# Side-chain changes in an antibody Fv designed against a DUF6968 protein

An arginine projecting from a helix was the most distinctive residue of the site on the target, a DUF6968 domain-containing protein from Hyphomicrobiales. The site also took in strands bearing a phenylalanine and several charged residues.

Target sequence: MIVASRTLRLIKDNITTDVVIELGGPEPDECAWTCRYDIHWPDGRVSSFATGVDEVQALHLALQRIGFDPYRSPHHRAGHLAWEQAGDGYGFPVPKNARHLLIGSDITFEG

Starting antibody Fv: VH: QITLKESGPTLVKPTQTLTLTCTFSGFSLSTSGVEISWIRQPPGKALEWLALILSSGDTLNNPSLKSRLTVTKDTSKNQVVLTMTNMDPVDTATYYCARVNPYNYIDYWGQGTLVTVSS VL: DIQMTQSPSSLSTSVGDRVTITCRASQGVFIFLAWYQQKPGKAPKLLIYEASNLQSGVASRFSGSGSGTDFTFTISSLQPEDVATYFCQQYLSSSYTFGQGTKLEIK

Co-folded model of the target and the binder:
Amino acid sequence: MIVASRTLRLIKDNITTDVVIELGGPEPDECAWTCRYDIHWPDGRVSSFATGVDEVQALHLALQRIGFDPYRSPHHRAGHLAWEQAGDGYGFPVPKNARHLLIGSDITFEG
Amino acid sequence: QITLKESGPTLVKPTQTLTLTCTFSGFSLSTSGVEISWIRQPPGKALEWLALILSSGDTLNNPSLKSRLTVTKDTSKNQVVLTMTNMDPVDTATYYCARVNPYNYIDYWGQGTLVTVSS
Amino acid sequence: DIQMTQSPSSLSTSVGDRVTITCRASQGVFIFLAWYQQKPGKAPKLLIYEASNLQSGVASRFSGSGSGTDFTFTISSLQPEDVATYFCQQYLSSSYTFGQGTKLEIK
């Protein structure tokens, strides 16, 4: 079940394409919790998950993996990816070792 | 040139504690989303998962082995240590450490080390 | 625990033949299934991830398909170097579980 979504915009050659990001609710397994997510890139869907020791950690880690994926994409590197405005970040947390990649509002908000 | 290598004793007596070290290179545990798993394979049998170090740094142990397992890490040394108490002949197996990439599948295995538990 | 049931347990066939191995999960694992090749005395080698994606450096004669509970691994034209044990693994659950393996031999 999708519990949250955000749509980024890929803007290239005056064409705007939606990149839909969908976050699932945490689900228990035998010894942990998993939180699934999908990123609908126009050049290939990413379906993945994060694992945590409880519901909260699984959600938090999933959001971090979601946040990292735009920043490592060729679309970000090319300057073609936006949430609200290009150059202003995407509004997701990122893993600690990726914080140096943050731009715009992500720098000031992601504490 | 991602590599993992298991080291430790190859012969252990029943009731003793096994300590295995996984030493890896070409990546660090601080790499985003990377995890380490311990897996064993008894001779002629299926692989069995033992433990997983999550990207959070927390560890998960196979419930069937309960408190027999302890996994610790030393990020500065690129090492992960498995400790398994009260060894029994049924624990005779090849023990592997393996890298789990950020997309959750194992992409590199260590060469494995055979641990024999006998008197 | 998600049980992985693999079929057949052993298979003997000729060079050039098509090989098919199946794997069934006791619960849905979506696409989070991998296939491995293990030669005697060696660590497993990843062939297929996400049910159908070929790992880099793996020959194109290997393929995988399926989602949910039923998965298939195929070697389109068996080569002598493909003699090995093949097994599936689900990785949706943090408690990884593995198929018992299929020992593949040349007639």

All structures and outcomes here came from computational prediction rather than measurement, and real binding may differ. Residues were numbered sequentially along each chain, not by an antibody scheme.

In the starting model, the helical arginine, target Arg65, formed a salt bridge with heavy-chain Glu35, while the light chain lay against target Phe49 and its surroundings. Each mutant was compared with its parent, the best design up to that point.

## 1. Heavy-chain D58I and N104V

Heavy-chain Asp58 rested against target Val53 and hydrogen-bonded to Gln57. Heavy-chain Asn104 hydrogen-bonded to target Ser48, Arg65 and the Phe49 backbone. Replacing both was predicted to be highly deleterious, and no reliable complex emerged. Aliphatic side chains cannot form these bonds, which probably left polar target groups without partners.

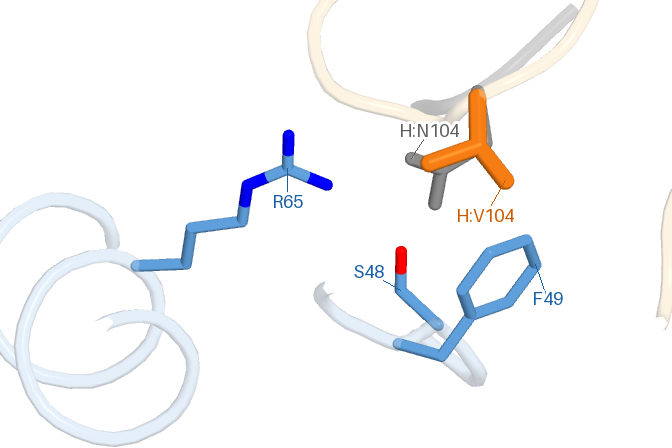
Heavy-chain N104V on the parent's pose, with the old side chain gray, the new one orange, and target Ser48, Phe49 and Arg65 blue. Here and below, any dashes link polar atoms that lie close in one sampled model; the text goes by what most predictions agree on, which may be fewer bonds.

## 2. Light-chain F30D and S93T

Light-chain Phe30 lay against target Arg36, and light-chain Ser93 against target Asp29. The mutant was expected to be a stronger binder and became the parent.

Asp30 formed a salt bridge with target Arg36, while Thr93 kept the serine's contact. Light-chain Phe32 also gained contact with that arginine, and light-chain Tyr91 eased away from target Phe49. Charge pairing was the likeliest source of the gain, although neither change was tested alone.

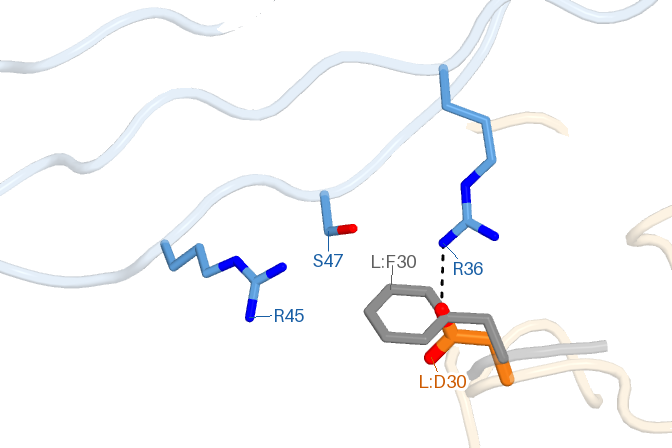
Light-chain F30D with target Arg36, Arg45 and Ser47.

## 3. Heavy-chain N104F and light-chain S95R

Heavy-chain Asn104 linked the target's Ser48 and Phe49 to its Arg65, whereas light-chain Ser95 only grazed target Glu30 and Cys31. These changes were expected to hurt badly. The Fv could not be placed with confidence, perhaps because a bulky, nonpolar ring could not substitute for the hydrogen-bonding amide.

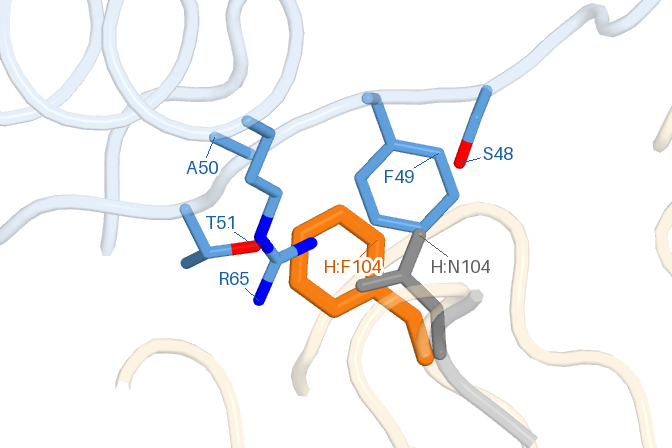
Heavy-chain N104F on the parent's pose, with target Ser48, Phe49, Thr51 and Arg65.

## 4. Heavy-chain S56D and P102K

Heavy-chain Ser56 hydrogen-bonded to target Gln57, and the backbone of heavy-chain Pro102 to target Arg65. The pair of changes was predicted to be severely damaging and left the binding mode uncertain. Lysine may have been repelled by target Arg65 and Arg72, and aspartate may have disturbed the bond to the glutamine.

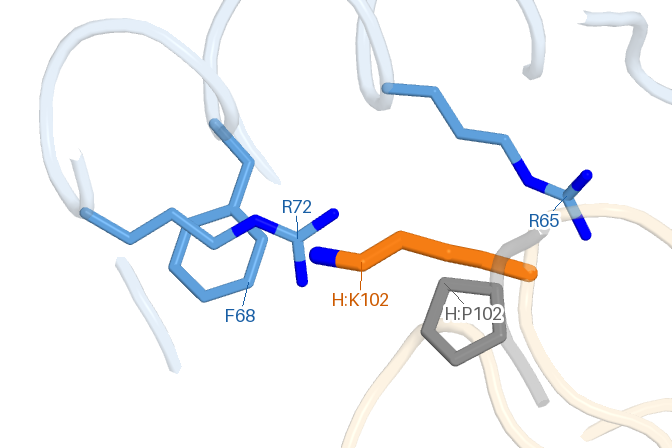
Heavy-chain P102K on the parent's pose, with target Arg65, Phe68 and Arg72.

## 5. Heavy-chain T31V and L54T

Heavy-chain Thr31 made marginal contact with target Asn97, while heavy-chain Leu54 covered target Thr51 and Gly52. A much weaker binder was expected, and the model settled on no dependable arrangement. Glycine leaves a strand's backbone open to close packing, and threonine was plausibly too short and polar to cover it as leucine had.

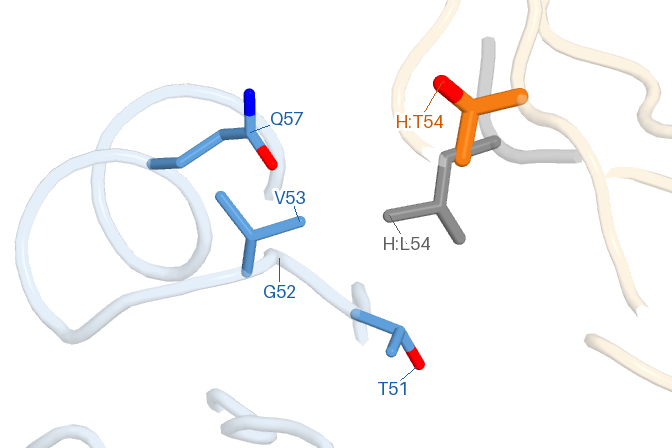
Heavy-chain L54T on the parent's pose, with target Thr51, Gly52, Val53 and Gln57.

## 6. Heavy-chain L54S and light-chain Y91I

Heavy-chain Leu54 sat over target Thr51 and Gly52, and light-chain Tyr91 brushed target Phe49. This combination was predicted to be very harmful. No trustworthy contacts could be assigned. Like mutant 5, it put a small polar residue in place of the leucine, suggesting a need for nonpolar bulk there, though the accompanying changes may have contributed.

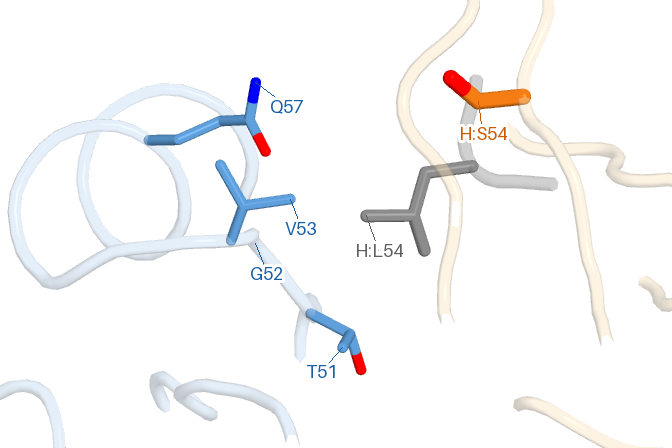
Heavy-chain L54S on the parent's pose, with target Thr51, Gly52, Val53 and Gln57.

## 7. Heavy-chain N61Y and P102G

Heavy-chain Asn61 just reached target Cys31, and heavy-chain Pro102 bonded through its backbone to target Arg65. Together the changes were predicted to be beneficial, and both were carried into the new parent.

Tyr61 stayed at the fringe of the interface, Gly102 kept the backbone bond, and heavy-chain Ser56 regained close contact with target Gln57. These small differences did not clearly explain the gain. Glycine may have let the CDR-H3 loop relax, but its effect could not be separated from the tyrosine's.

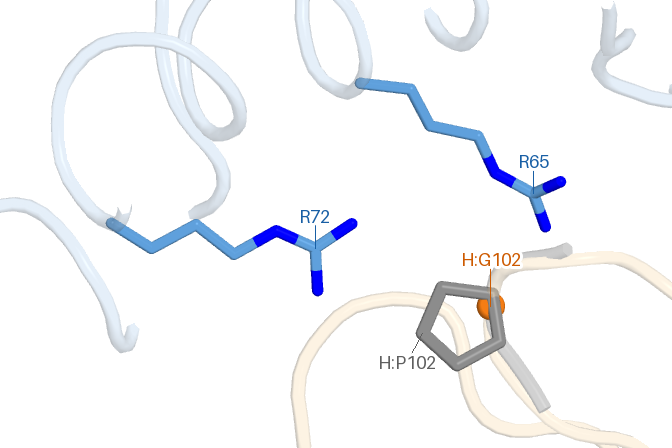
Heavy-chain P102G with target Arg65 and Arg72.

## 8. Heavy-chain S32Y and L60Y

Heavy-chain Ser32 nestled against target Phe68 and Pro95 and hydrogen-bonded to Asn97. Heavy-chain Leu60 contacted target Ala32. Introducing the tyrosines was expected to hurt substantially, and no credible docking was obtained. Either ring may have been too large for a space that the smaller residue already filled.

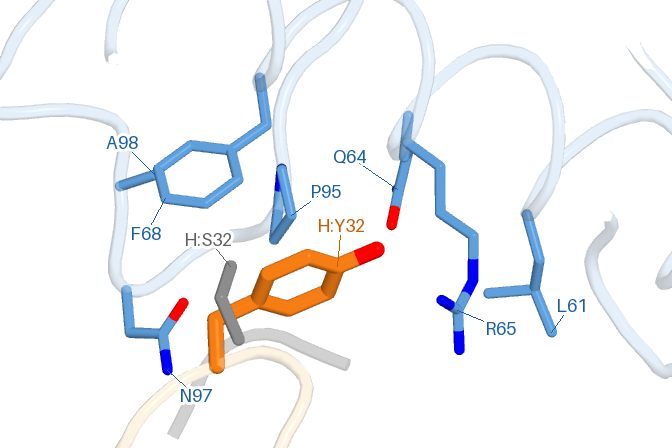
Heavy-chain S32Y with target Arg65, Phe68, Pro95 and Asn97.

## 9. Heavy-chain L60Y and N104T

Heavy-chain Leu60 leaned on target Ala32, and heavy-chain Asn104 bonded to target Ser48, Phe49 and Arg65. The mutant was expected to be a far weaker binder, with its position on the target unresolved. Threonine is polar but probably lacked the reach of the amide. L60Y, shared with mutant 8, was also a possible cause.

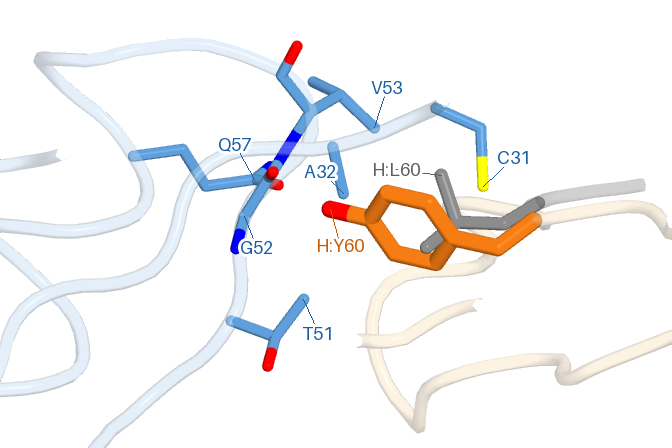
Heavy-chain L60Y on the parent's pose, with target Cys31, Ala32 and Val53.

## 10. Heavy-chain Y103H and N104L

Heavy-chain Tyr103 hydrogen-bonded to target Asp69 and Arg72 and lay along the latter. Its neighbour Asn104 held target Ser48, Phe49 and Arg65. Changing both was predicted to be strongly deleterious.

The Fv adopted a different pose, in which His103 only skimmed target Val46, Ser47 and Arg72, and Leu104 rested on that arginine. The shift suggested that the lost hydrogen bonds had helped to orient the antibody.

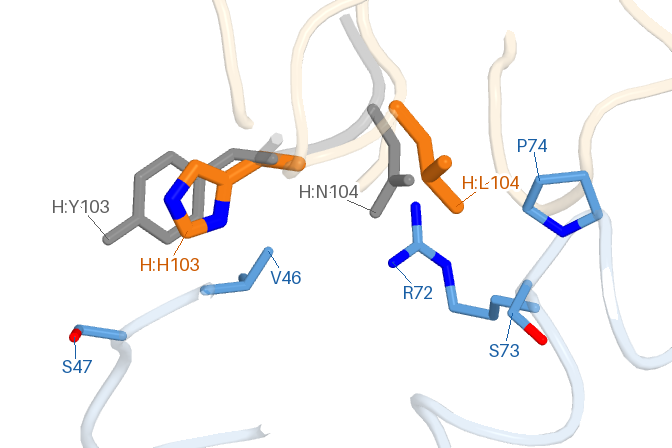
Heavy-chain Y103H and N104L, with the parent laid onto the mutant's pose beside target Val46, Ser47 and Arg72.

## 11. Heavy-chain N104G and light-chain S95I

The amide of heavy-chain Asn104 bridged target Ser48, Phe49 and Arg65, while light-chain Ser95 lightly touched target Glu30 and Cys31. The changes were predicted to be highly damaging and yielded no well-defined complex. Glycine adds no bulk, so lost hydrogen bonding fitted the Asn104 replacements as a group better than crowding did.

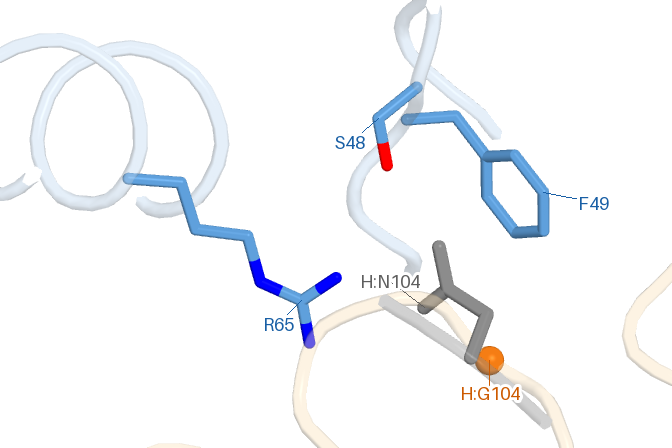
Heavy-chain N104G on the parent's pose, with target Ser48, Phe49 and Arg65.

## 12. Heavy-chain Y61N and G102K

Heavy-chain Tyr61, here returned to asparagine, had scarcely contacted target Cys31, and the backbone of heavy-chain Gly102 bonded to target Arg65. This pairing was predicted to be very harmful. As in mutant 4, which carried the same lysine, the Fv was not reliably placed. Positive charge beside the target's arginines was again a plausible cause.

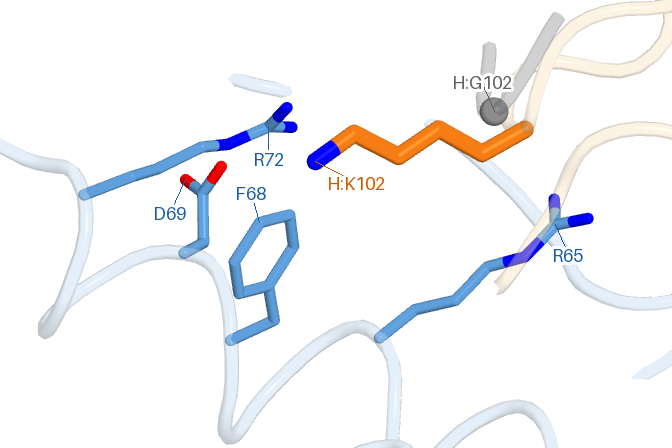
Heavy-chain G102K on the parent's pose, with target Arg65, Phe68, Asp69 and Arg72.

## 13. Heavy-chain G102Y and Y103I

Heavy-chain Gly102 made its backbone bond to target Arg65, and heavy-chain Tyr103 engaged target Asp69 and Arg72. The result was expected to be a much weaker binder.

Tyr102 kept the backbone bond, added a bond to the backbone of target Arg65, and pressed against Arg65, Phe68 and Arg72. Light-chain Leu92 also regained contact with target Phe49. Heavy-chain Ile103, however, found no stable partner, so losing the Tyr103 interactions probably outweighed the added packing.

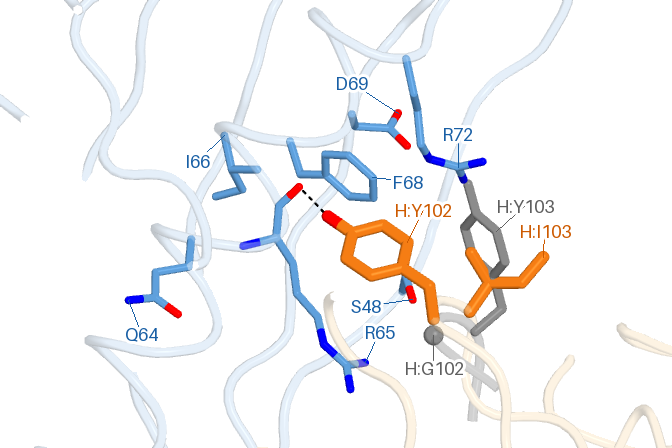
Heavy-chain G102Y and Y103I with target Arg65, Phe68, Asp69 and Arg72.

## 14. Heavy-chain Y103E and light-chain S94L

Heavy-chain Tyr103 bonded to target Asp69 and Arg72, and the backbone of light-chain Ser94 to target Asp29. These changes were expected to hurt greatly, and the model gave no convincing placement. Glutamate could in principle pair with the arginine, but it lacked a ring to lie against it and may have been repelled by target Asp69. The leucine's contribution was unknown.

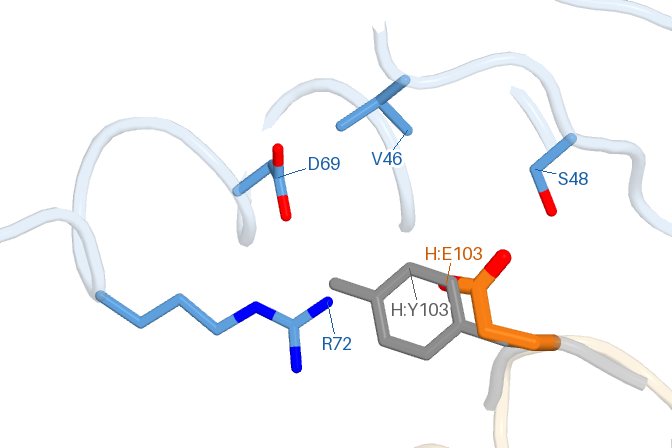
Heavy-chain Y103E on the parent's pose, with target Val46, Ser48, Asp69 and Arg72.

## 15. Heavy-chain S32G and light-chain F32I

Heavy-chain Ser32 contacted target Phe68, Pro95 and Asn97, while light-chain Phe32 spanned target Arg36, Ser47, Ser48 and Phe49. Trimming both was predicted to be markedly deleterious.

The glycine retained only faint contact with target Pro95, and the isoleucine with target Phe49. Heavy-chain Gly33 also lost its backbone bond to target Arg65. New hydrogen bonds from light-chain Ser94 and Ser95 to target Asp29 and Glu30, respectively, apparently could not offset these losses.

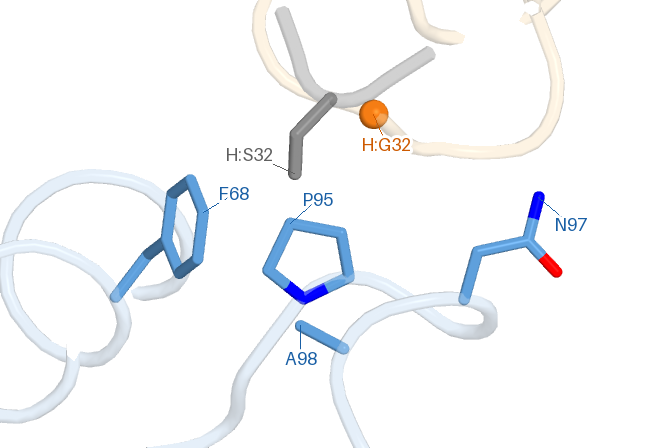
Heavy-chain S32G with target Phe68, Pro95, Asn97 and Ala98.

## The final design and the target's preferences

Mutant 7 was the best design overall, carrying light-chain F30D and S93T with heavy-chain N61Y and P102G. It was expected to be a much stronger binder than the starting Fv, and its interface was modelled with moderate confidence.

Final sequence: VH: QITLKESGPTLVKPTQTLTLTCTFSGFSLSTSGVEISWIRQPPGKALEWLALILSSGDTLYNPSLKSRLTVTKDTSKNQVVLTMTNMDPVDTATYYCARVNGYNYIDYWGQGTLVTVSS VL: DIQMTQSPSSLSTSVGDRVTITCRASQGVDIFLAWYQQKPGKAPKLLIYEASNLQSGVASRFSGSGSGTDFTFTISSLQPEDVATYFCQQYLTSSYTFGQGTKLEIK

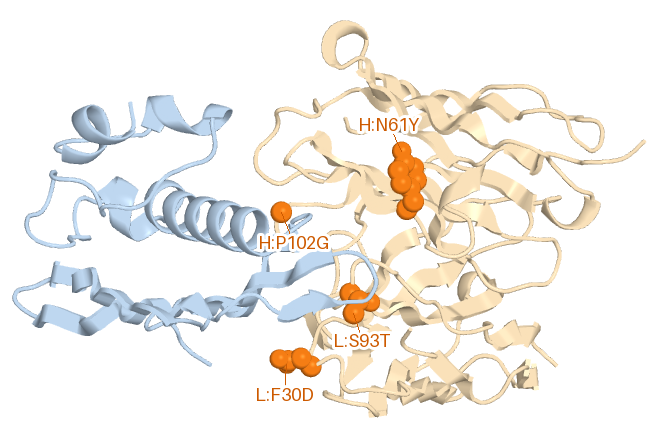
The final complex, with the target pale blue, the Fv pale orange, and side chains that differ from the start as orange spheres.

Because changes always came in pairs, preferences at single positions remained inferences. The predictions favored a polar core, with heavy-chain Asn104 bridging target Ser48, Phe49 and Arg65, and heavy-chain Tyr103 engaging target Asp69 and Arg72. Heavy-chain Glu35, never varied, kept its salt bridge to target Arg65.

Around that core, they favored a flexible glycine at heavy-chain position 102, alongside Tyr61, a small serine at heavy-chain 32, and leucines at heavy-chain 54 and 60 against the target's strands. In the light chain, they favored an aromatic ring at position 32 and an acidic residue at position 30, facing target Arg36. They disfavored designs that lost the CDR-H3 side-chain hydrogen bonds, put lysine beside the helical arginines, introduced large rings at heavy-chain 32 or 60, or shrank the nonpolar side chains covering the strands.